# Designing a minibinder against a MarR-type protein

The target is an HTH marR-type domain-containing protein from Actinomycetes, possibly just one domain of it. The site is a mostly helical surface that mixes nonpolar and charged side chains, and the binder is 91 residues long.

Target sequence: MAESSELRADQVQAWRAYLEGSVRLETCVDAALRASSGLSLIDYHLLLLLREAPQQRLRMSELADRMVFSRSRITYQVNSMIKRGLLTREPAPGDGRGYRAVLTATGLETFLAAAPGHARTVRELFLDELTEDELACLGKIFTRTRARLERAENAAAAERG

Starting binder: MEKFIEELFEREGEKFAENYMKEKEAGERFSEKDLKALLQVYVKYLKKNYPFLKSLSPELMKKIEDKFFPKFAKIIRELEEEEEEEEEEKQ

All structures and outcomes here are a model's predictions, plausible but not measured.

At the start, Tyr20 in the binder's first helix lies against target Leu112 and Pro116, while binder Glu23 forms salt bridges with target Arg120 and Arg123. In the binder's second helix, Asp34 pairs with target Arg51, and Ala37, Gln40 and Val41 gather around target Glu109. Each candidate makes swaps in the baseline, the best binder so far.

Candidate 1. With Glu28 to Val, Asp34 to Glu, Ala37 to Ile and Glu87 to Leu, the binder is predicted to bind more tightly. Ile37 extends alanine's contacts with target Leu108 and Glu109 to Ala105 and Leu112, probably burying more nonpolar surface. The longer Glu34 keeps the bridge to target Arg51 and adds a hydrogen bond to target Gln56. In the binder's loop, Val28 removes a negative charge near target Glu52, while Leu87 makes no lasting contact. No single swap can take the credit, and all four enter the baseline.

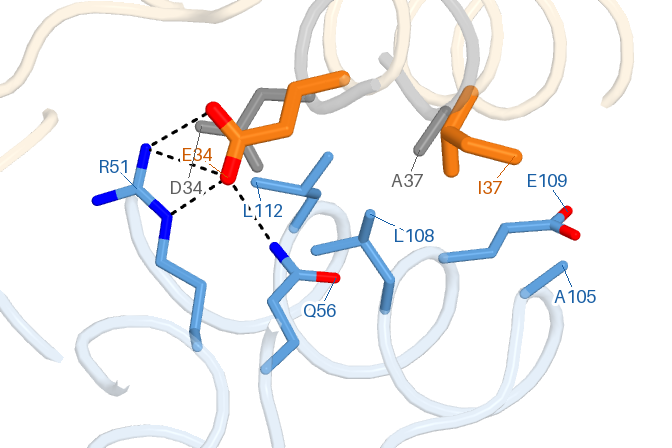
Ala37 to Ile and Asp34 to Glu, with old side chains gray, new ones orange, and target Arg51, Gln56, Ala105, Leu108, Glu109 and Leu112 blue. In every panel, a dashed line is a polar contact in that particular model; the text follows the consensus of the predictions, so the two can differ.

Candidate 2. Swapping Lys24 to Gly and Ala26 to Pro is predicted to enhance affinity over the baseline. Binder position 24 only grazes the target before and after, and position 26 has no stable contact, so contacts do not explain the gain. Flexible glycine and rigid proline may help this loop adopt a suitable shape. Both are carried forward.

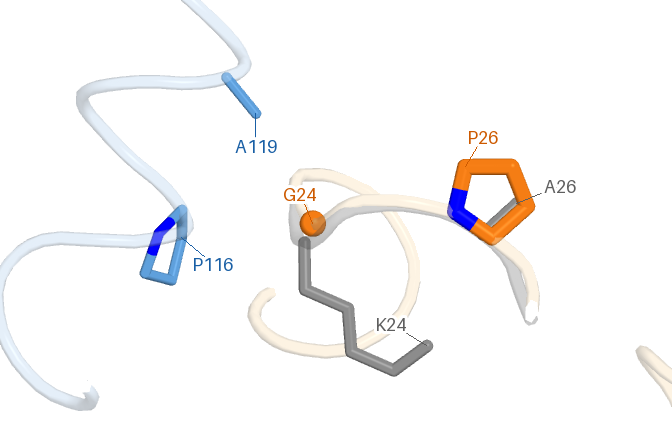
Lys24 to Gly and Ala26 to Pro, with target Pro116 and Ala119.

Candidate 3. Think of Arg29 to Gln with Val41 to Trp as a large predicted downgrade to binding. The model cannot place this binder reliably. In the baseline, Arg29 makes a backbone hydrogen bond with target Arg51, and Val41 fits against target Glu109 and Ala113, where tryptophan may be too bulky. The baseline stands.

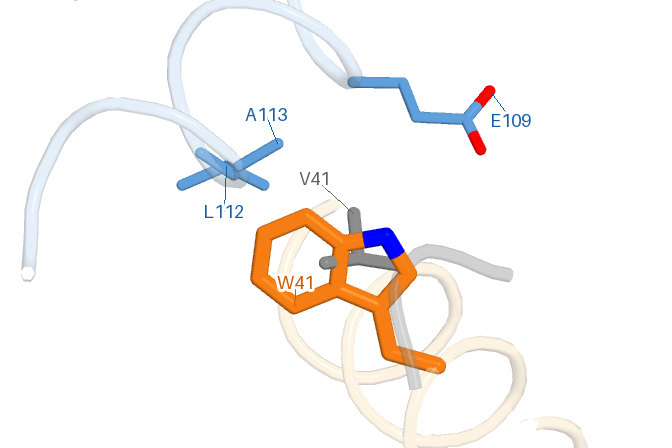
Val41 to Trp, with target Glu109, Leu112 and Ala113.

Candidate 4. After Glu23 to Val, Glu25 to Phe, Lys33 to Gln and Ile37 to Ser, the binder is expected to hold on far more loosely than the baseline. Val23 loses the salt bridge to target Arg123, and small, polar Ser37 reaches only target Leu108. These losses seem to outweigh Phe25's new contact with target His118 and Ala119. Nothing is kept.

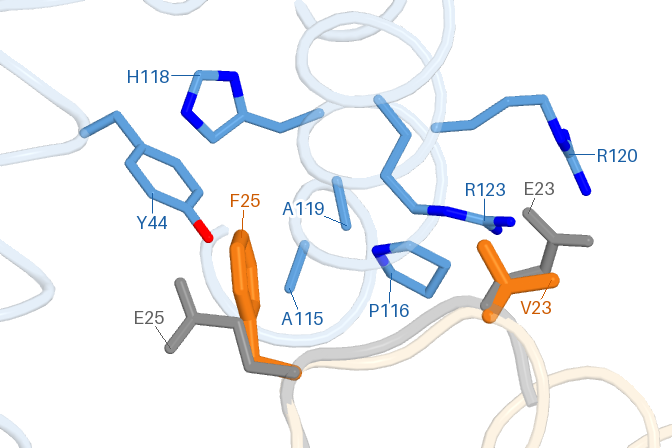
Glu23 to Val and Glu25 to Phe, with target residues including Pro116, His118, Ala119, Arg120 and Arg123.

Candidate 5. For Tyr20 to Arg, Glu23 to Ser, Val28 to Trp and Lys44 to Tyr, the computed effect on binding is strongly unfavorable. No dependable bound structure emerges. The swaps remove the ring that rests on target Leu112 and Pro116, along with the charges that pair with target Arg123 and Glu109. Any of these losses could matter, and the candidate is dropped.

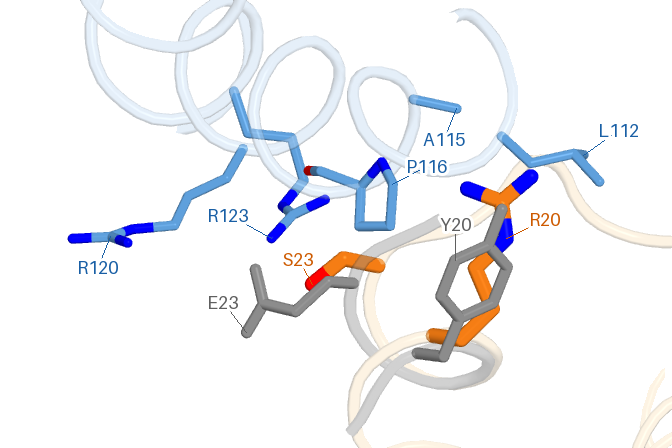
Tyr20 to Arg and Glu23 to Ser, overlaid on the baseline's pose beside target Leu112, Pro116, Arg120 and Arg123.

Candidate 6. If Ile64 to Val and Glu81 to Ala are made, the binder is predicted to bind about equally well. Both sit in its fourth helix and have no lasting target contact before or after, which probably explains the tolerance. The baseline is unchanged.

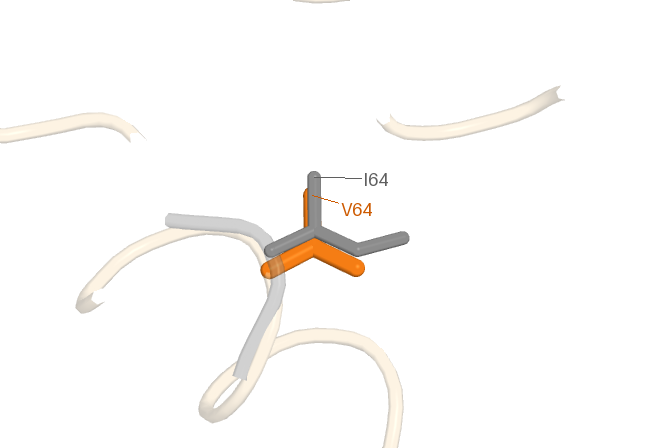
Ile64 to Val, with no target residue near enough to draw.

Candidate 7. With Ile37 to Val and Lys44 to His, modelled binding is looser. Valine, one carbon smaller, no longer reaches target Ala105. Histidine, usually uncharged, offers target Glu109 a hydrogen bond where lysine made a salt bridge. Either change could be responsible, and neither is kept.

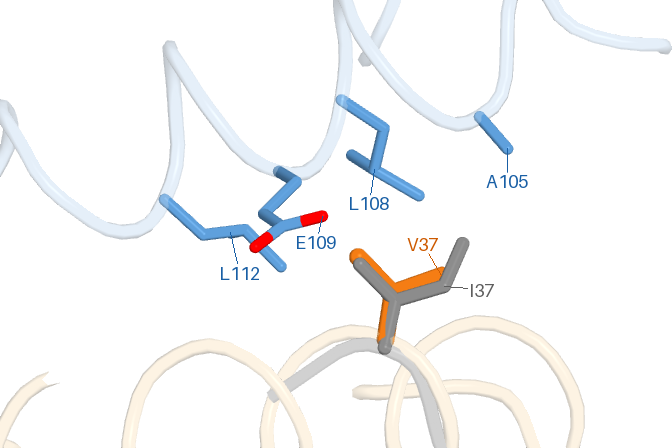
Ile37 to Val, with target Ala105, Leu108, Glu109 and Leu112.

Candidate 8. Compared with the baseline, Glu23 to Tyr plus Gly24 to Leu is predicted to reduce affinity. Tyr23 lies against target Pro116 and Arg120 but gives up the bonds to target Arg123, while Leu24 merely brushes target Ala115. The added bulk apparently does not repay the lost charge pairing or loop flexibility. Both swaps are discarded.

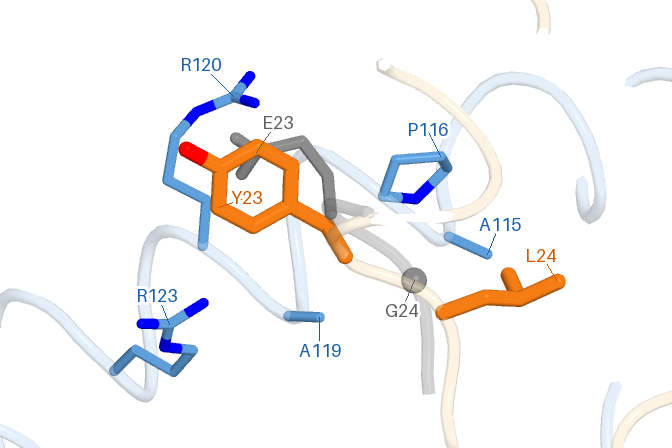
Glu23 to Tyr and Gly24 to Leu, with target Ala115, Pro116, Ala119, Arg120 and Arg123.

Candidate 9. Think of Glu2 to Gln and Glu83 to Gln as neutral for predicted binding. Each removes a negative charge, in the binder's first and fourth helices respectively, but neither position engages the target. The baseline stays.

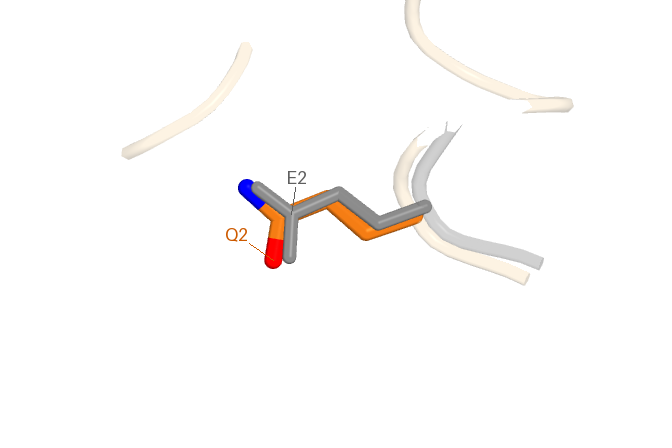
Glu2 to Gln, with no target residue close enough to show.

Candidate 10. After Tyr20 to Arg, Glu23 to Val, Glu34 to Ser and Gln40 to Met, the predicted grip is far looser than the baseline's. The binder's placement is uncertain, so new contacts cannot be read. It loses an aromatic ring and the acidic partners of target Arg123 and Arg51, and its new arginine may be repelled by the target's own. None is retained.

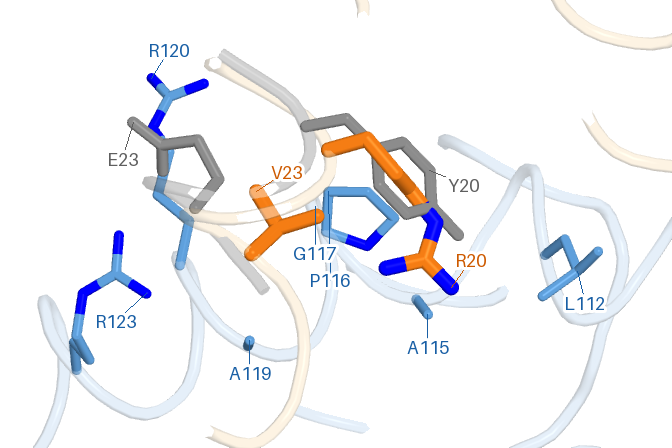
Glu23 to Val and Tyr20 to Arg, overlaid on the baseline's pose beside target Leu112, Pro116, Arg120 and Arg123.

Candidate 11. For Gly24 to Lys, Glu34 to Asp, Ile37 to Ala and Ile64 to Leu, the computed effect on binding is unfavorable. The first three restore starting residues. Ala37 loses target Ala105 and Leu112, and Asp34 keeps target Arg51 but loses Gln56. Binder Glu23, though unchanged, also loses its salt bridge. A new hydrogen bond from binder Lys33 to target Gln56 seems not to compensate, and the baseline holds.

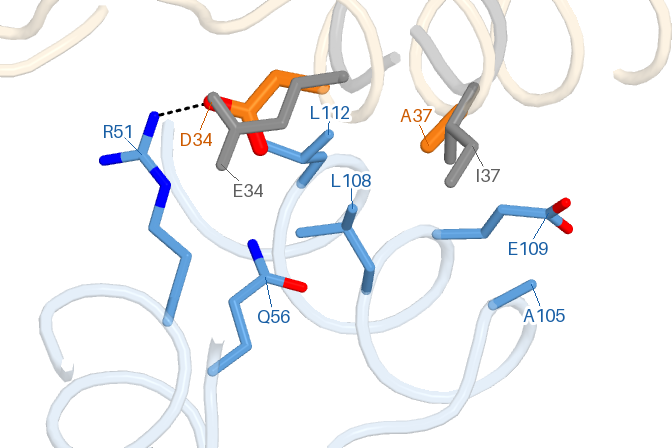
Ile37 to Ala and Glu34 to Asp, with target Arg51, Gln56, Ala105, Leu108, Glu109 and Leu112.

Candidate 12. If Glu23 to Asn, Gly24 to Lys, Glu34 to Asp and Ile64 to Leu are made, the binder is expected to bind far worse. Neutral Asn23 still hydrogen-bonds to target Arg123 but cannot form a salt bridge, while Asp34 here retains target Arg51 and Gln56. The missing charge is a plausible cause, although candidate 11 also loses that bridge and suffers less, so contacts do not fully explain the drop. The swaps are set aside.

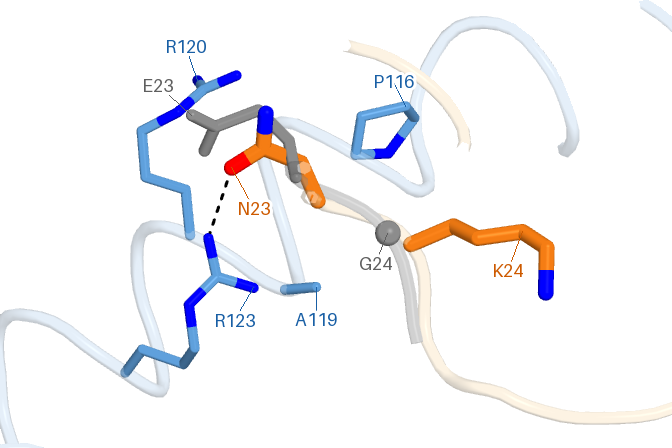
Glu23 to Asn and Gly24 to Lys, with target Pro116, Ala119, Arg120 and Arg123.

Candidate 13. With Glu23 to Trp, Val28 to Asp, Ile37 to Leu and Leu38 to Asp, predicted binding is much looser. The model finds no convincing arrangement. Binder Leu38 touches target Leu112 in the baseline, and a charge against that nonpolar side chain is probably costly. Asp28 may also revive repulsion from target Glu52, and Trp23 cannot form a salt bridge. Nothing carries forward.

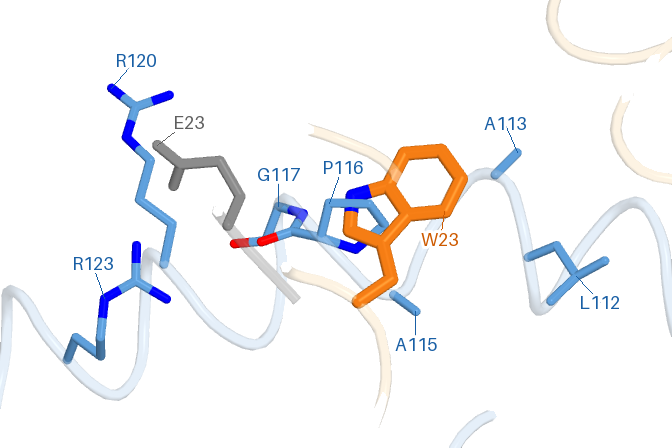
Glu23 to Trp, overlaid on the baseline's pose beside target residues including Pro116, Arg120 and Arg123.

Candidate 14. Relative to the baseline, Ala17 to Val, Glu23 to Lys, Glu34 to Asp and Ile37 to Ala are predicted to reduce affinity sharply. Lys23 replaces the salt bridge to target Arg123 with a positive charge near target Arg120, probably turning attraction into repulsion. Asp34 misses target Gln56, and Ala37 again covers less surface. The baseline remains.

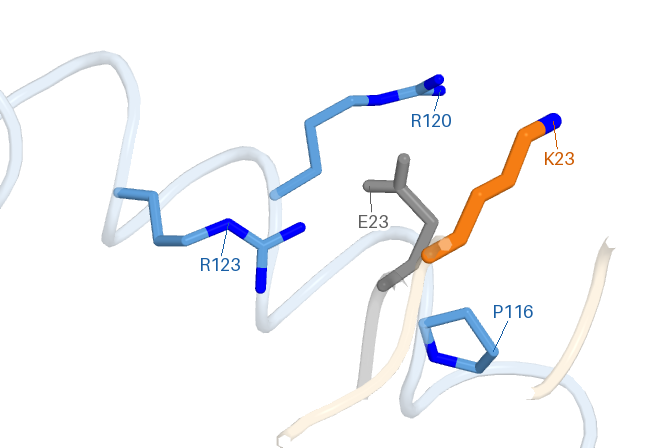
Glu23 to Lys, with target Pro116, Arg120 and Arg123.

Candidate 15. Think of Glu23 to Thr with Ile37 to Asn as a major downgrade to modelled binding. Without a trustworthy complex, the explanation rests on the old contacts. Threonine lacks the charge that suits target Arg123, and asparagine would bring a polar amide to target Leu108 and Leu112. Neither is adopted.

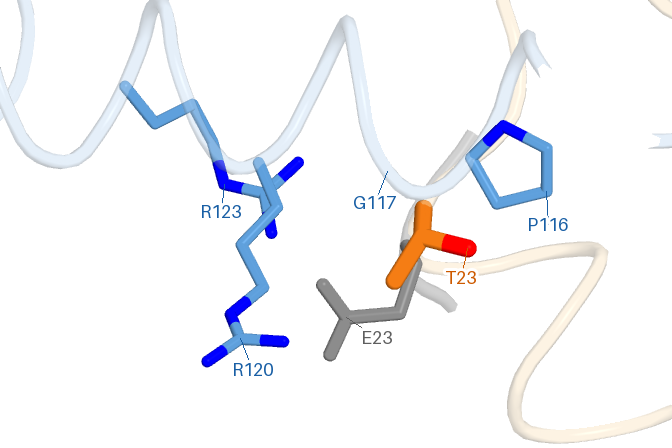
Glu23 to Thr, overlaid on the baseline's pose beside target Pro116, Gly117, Arg120 and Arg123.

Candidate 16. After Tyr20 to Phe, Gly24 to Lys, Val41 to Ile and Leu87 to Glu, the binder is predicted to hold on far more loosely. Lacking a hydroxyl, Phe20 loses tyrosine's hydrogen bond to the backbone of target Leu112 and rests only on target Pro116. Ile41 gains contact with target Leu112, but binder Glu23 loses its salt bridge, Glu34 loses target Gln56, and Ile37 loses target Ala105. This suggests that modest swaps can shift the whole interface. The candidate is dropped.

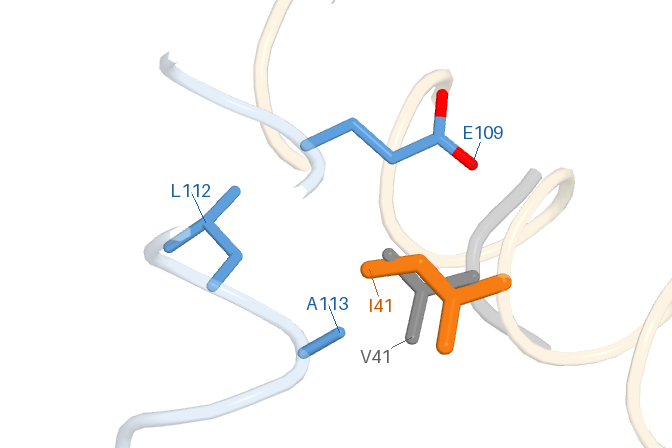
Val41 to Ile, with target Glu109, Leu112 and Ala113.

Candidate 17. For Ile37 to Ala, Tyr45 to Glu, Ala73 to Val and Glu88 to Ala, the predicted effect on binding is unfavorable. Ala37 touches only target Leu108. The other swapped positions make no lasting target contact, so lost packing is the likeliest cause, though effects on the binder's fold are possible. The baseline stands.

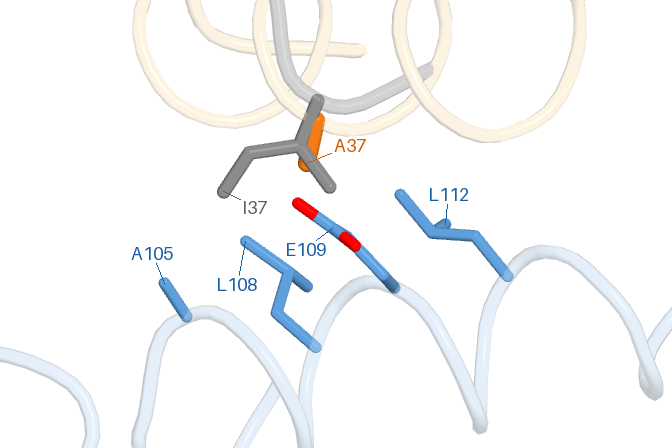
Ile37 to Ala, with target Ala105, Leu108, Glu109 and Leu112.

The best design overall is candidate 2, which carries Lys24 to Gly, Ala26 to Pro, Glu28 to Val, Asp34 to Glu, Ala37 to Ile and Glu87 to Leu. It is predicted to bind far better than the start, through a confidently modelled interface.

Final binder: MEKFIEELFEREGEKFAENYMKEGEPGVRFSEKELKILLQVYVKYLKKNYPFLKSLSPELMKKIEDKFFPKFAKIIRELEEEEEEELEEKQ

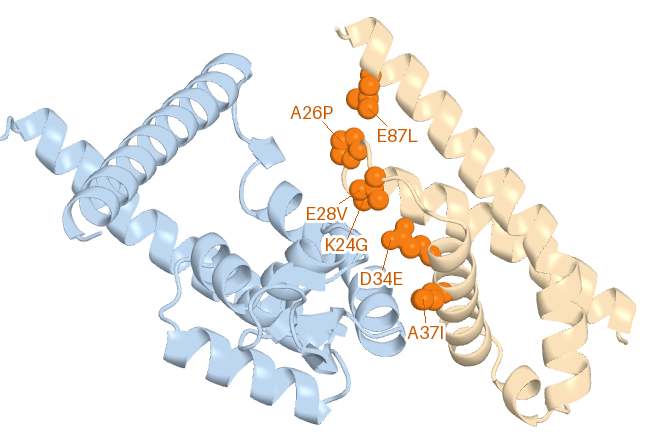
The whole final complex, with the target pale blue, the binder pale orange and side chains that differ from the start as orange spheres.

For this target, the predictions favor a nonpolar center flanked by complementary charges, though every candidate combines swaps and individual roles are inferred. At the center, binder Ile37 spans target Ala105, Leu108, Glu109 and Leu112, supported by the binder's nonpolar Leu38 and compact Val41. Binder Tyr20 supplies both a ring and a hydrogen bond at target Leu112. Around them, binder Glu23 pairs with target Arg123, Glu34 with target Arg51 and Gln56, and Lys44 with target Glu109. The favored binder loop has Gly24, Pro26 and uncharged Val28, with Arg29 making a backbone hydrogen bond to target Arg51.

The predictions disfavor binders that lose the acid at position 23, replace Tyr20, put a smaller or polar residue at 37, add charge at 38 or enlarge 41. Mild swaps away from the interface appear to change little.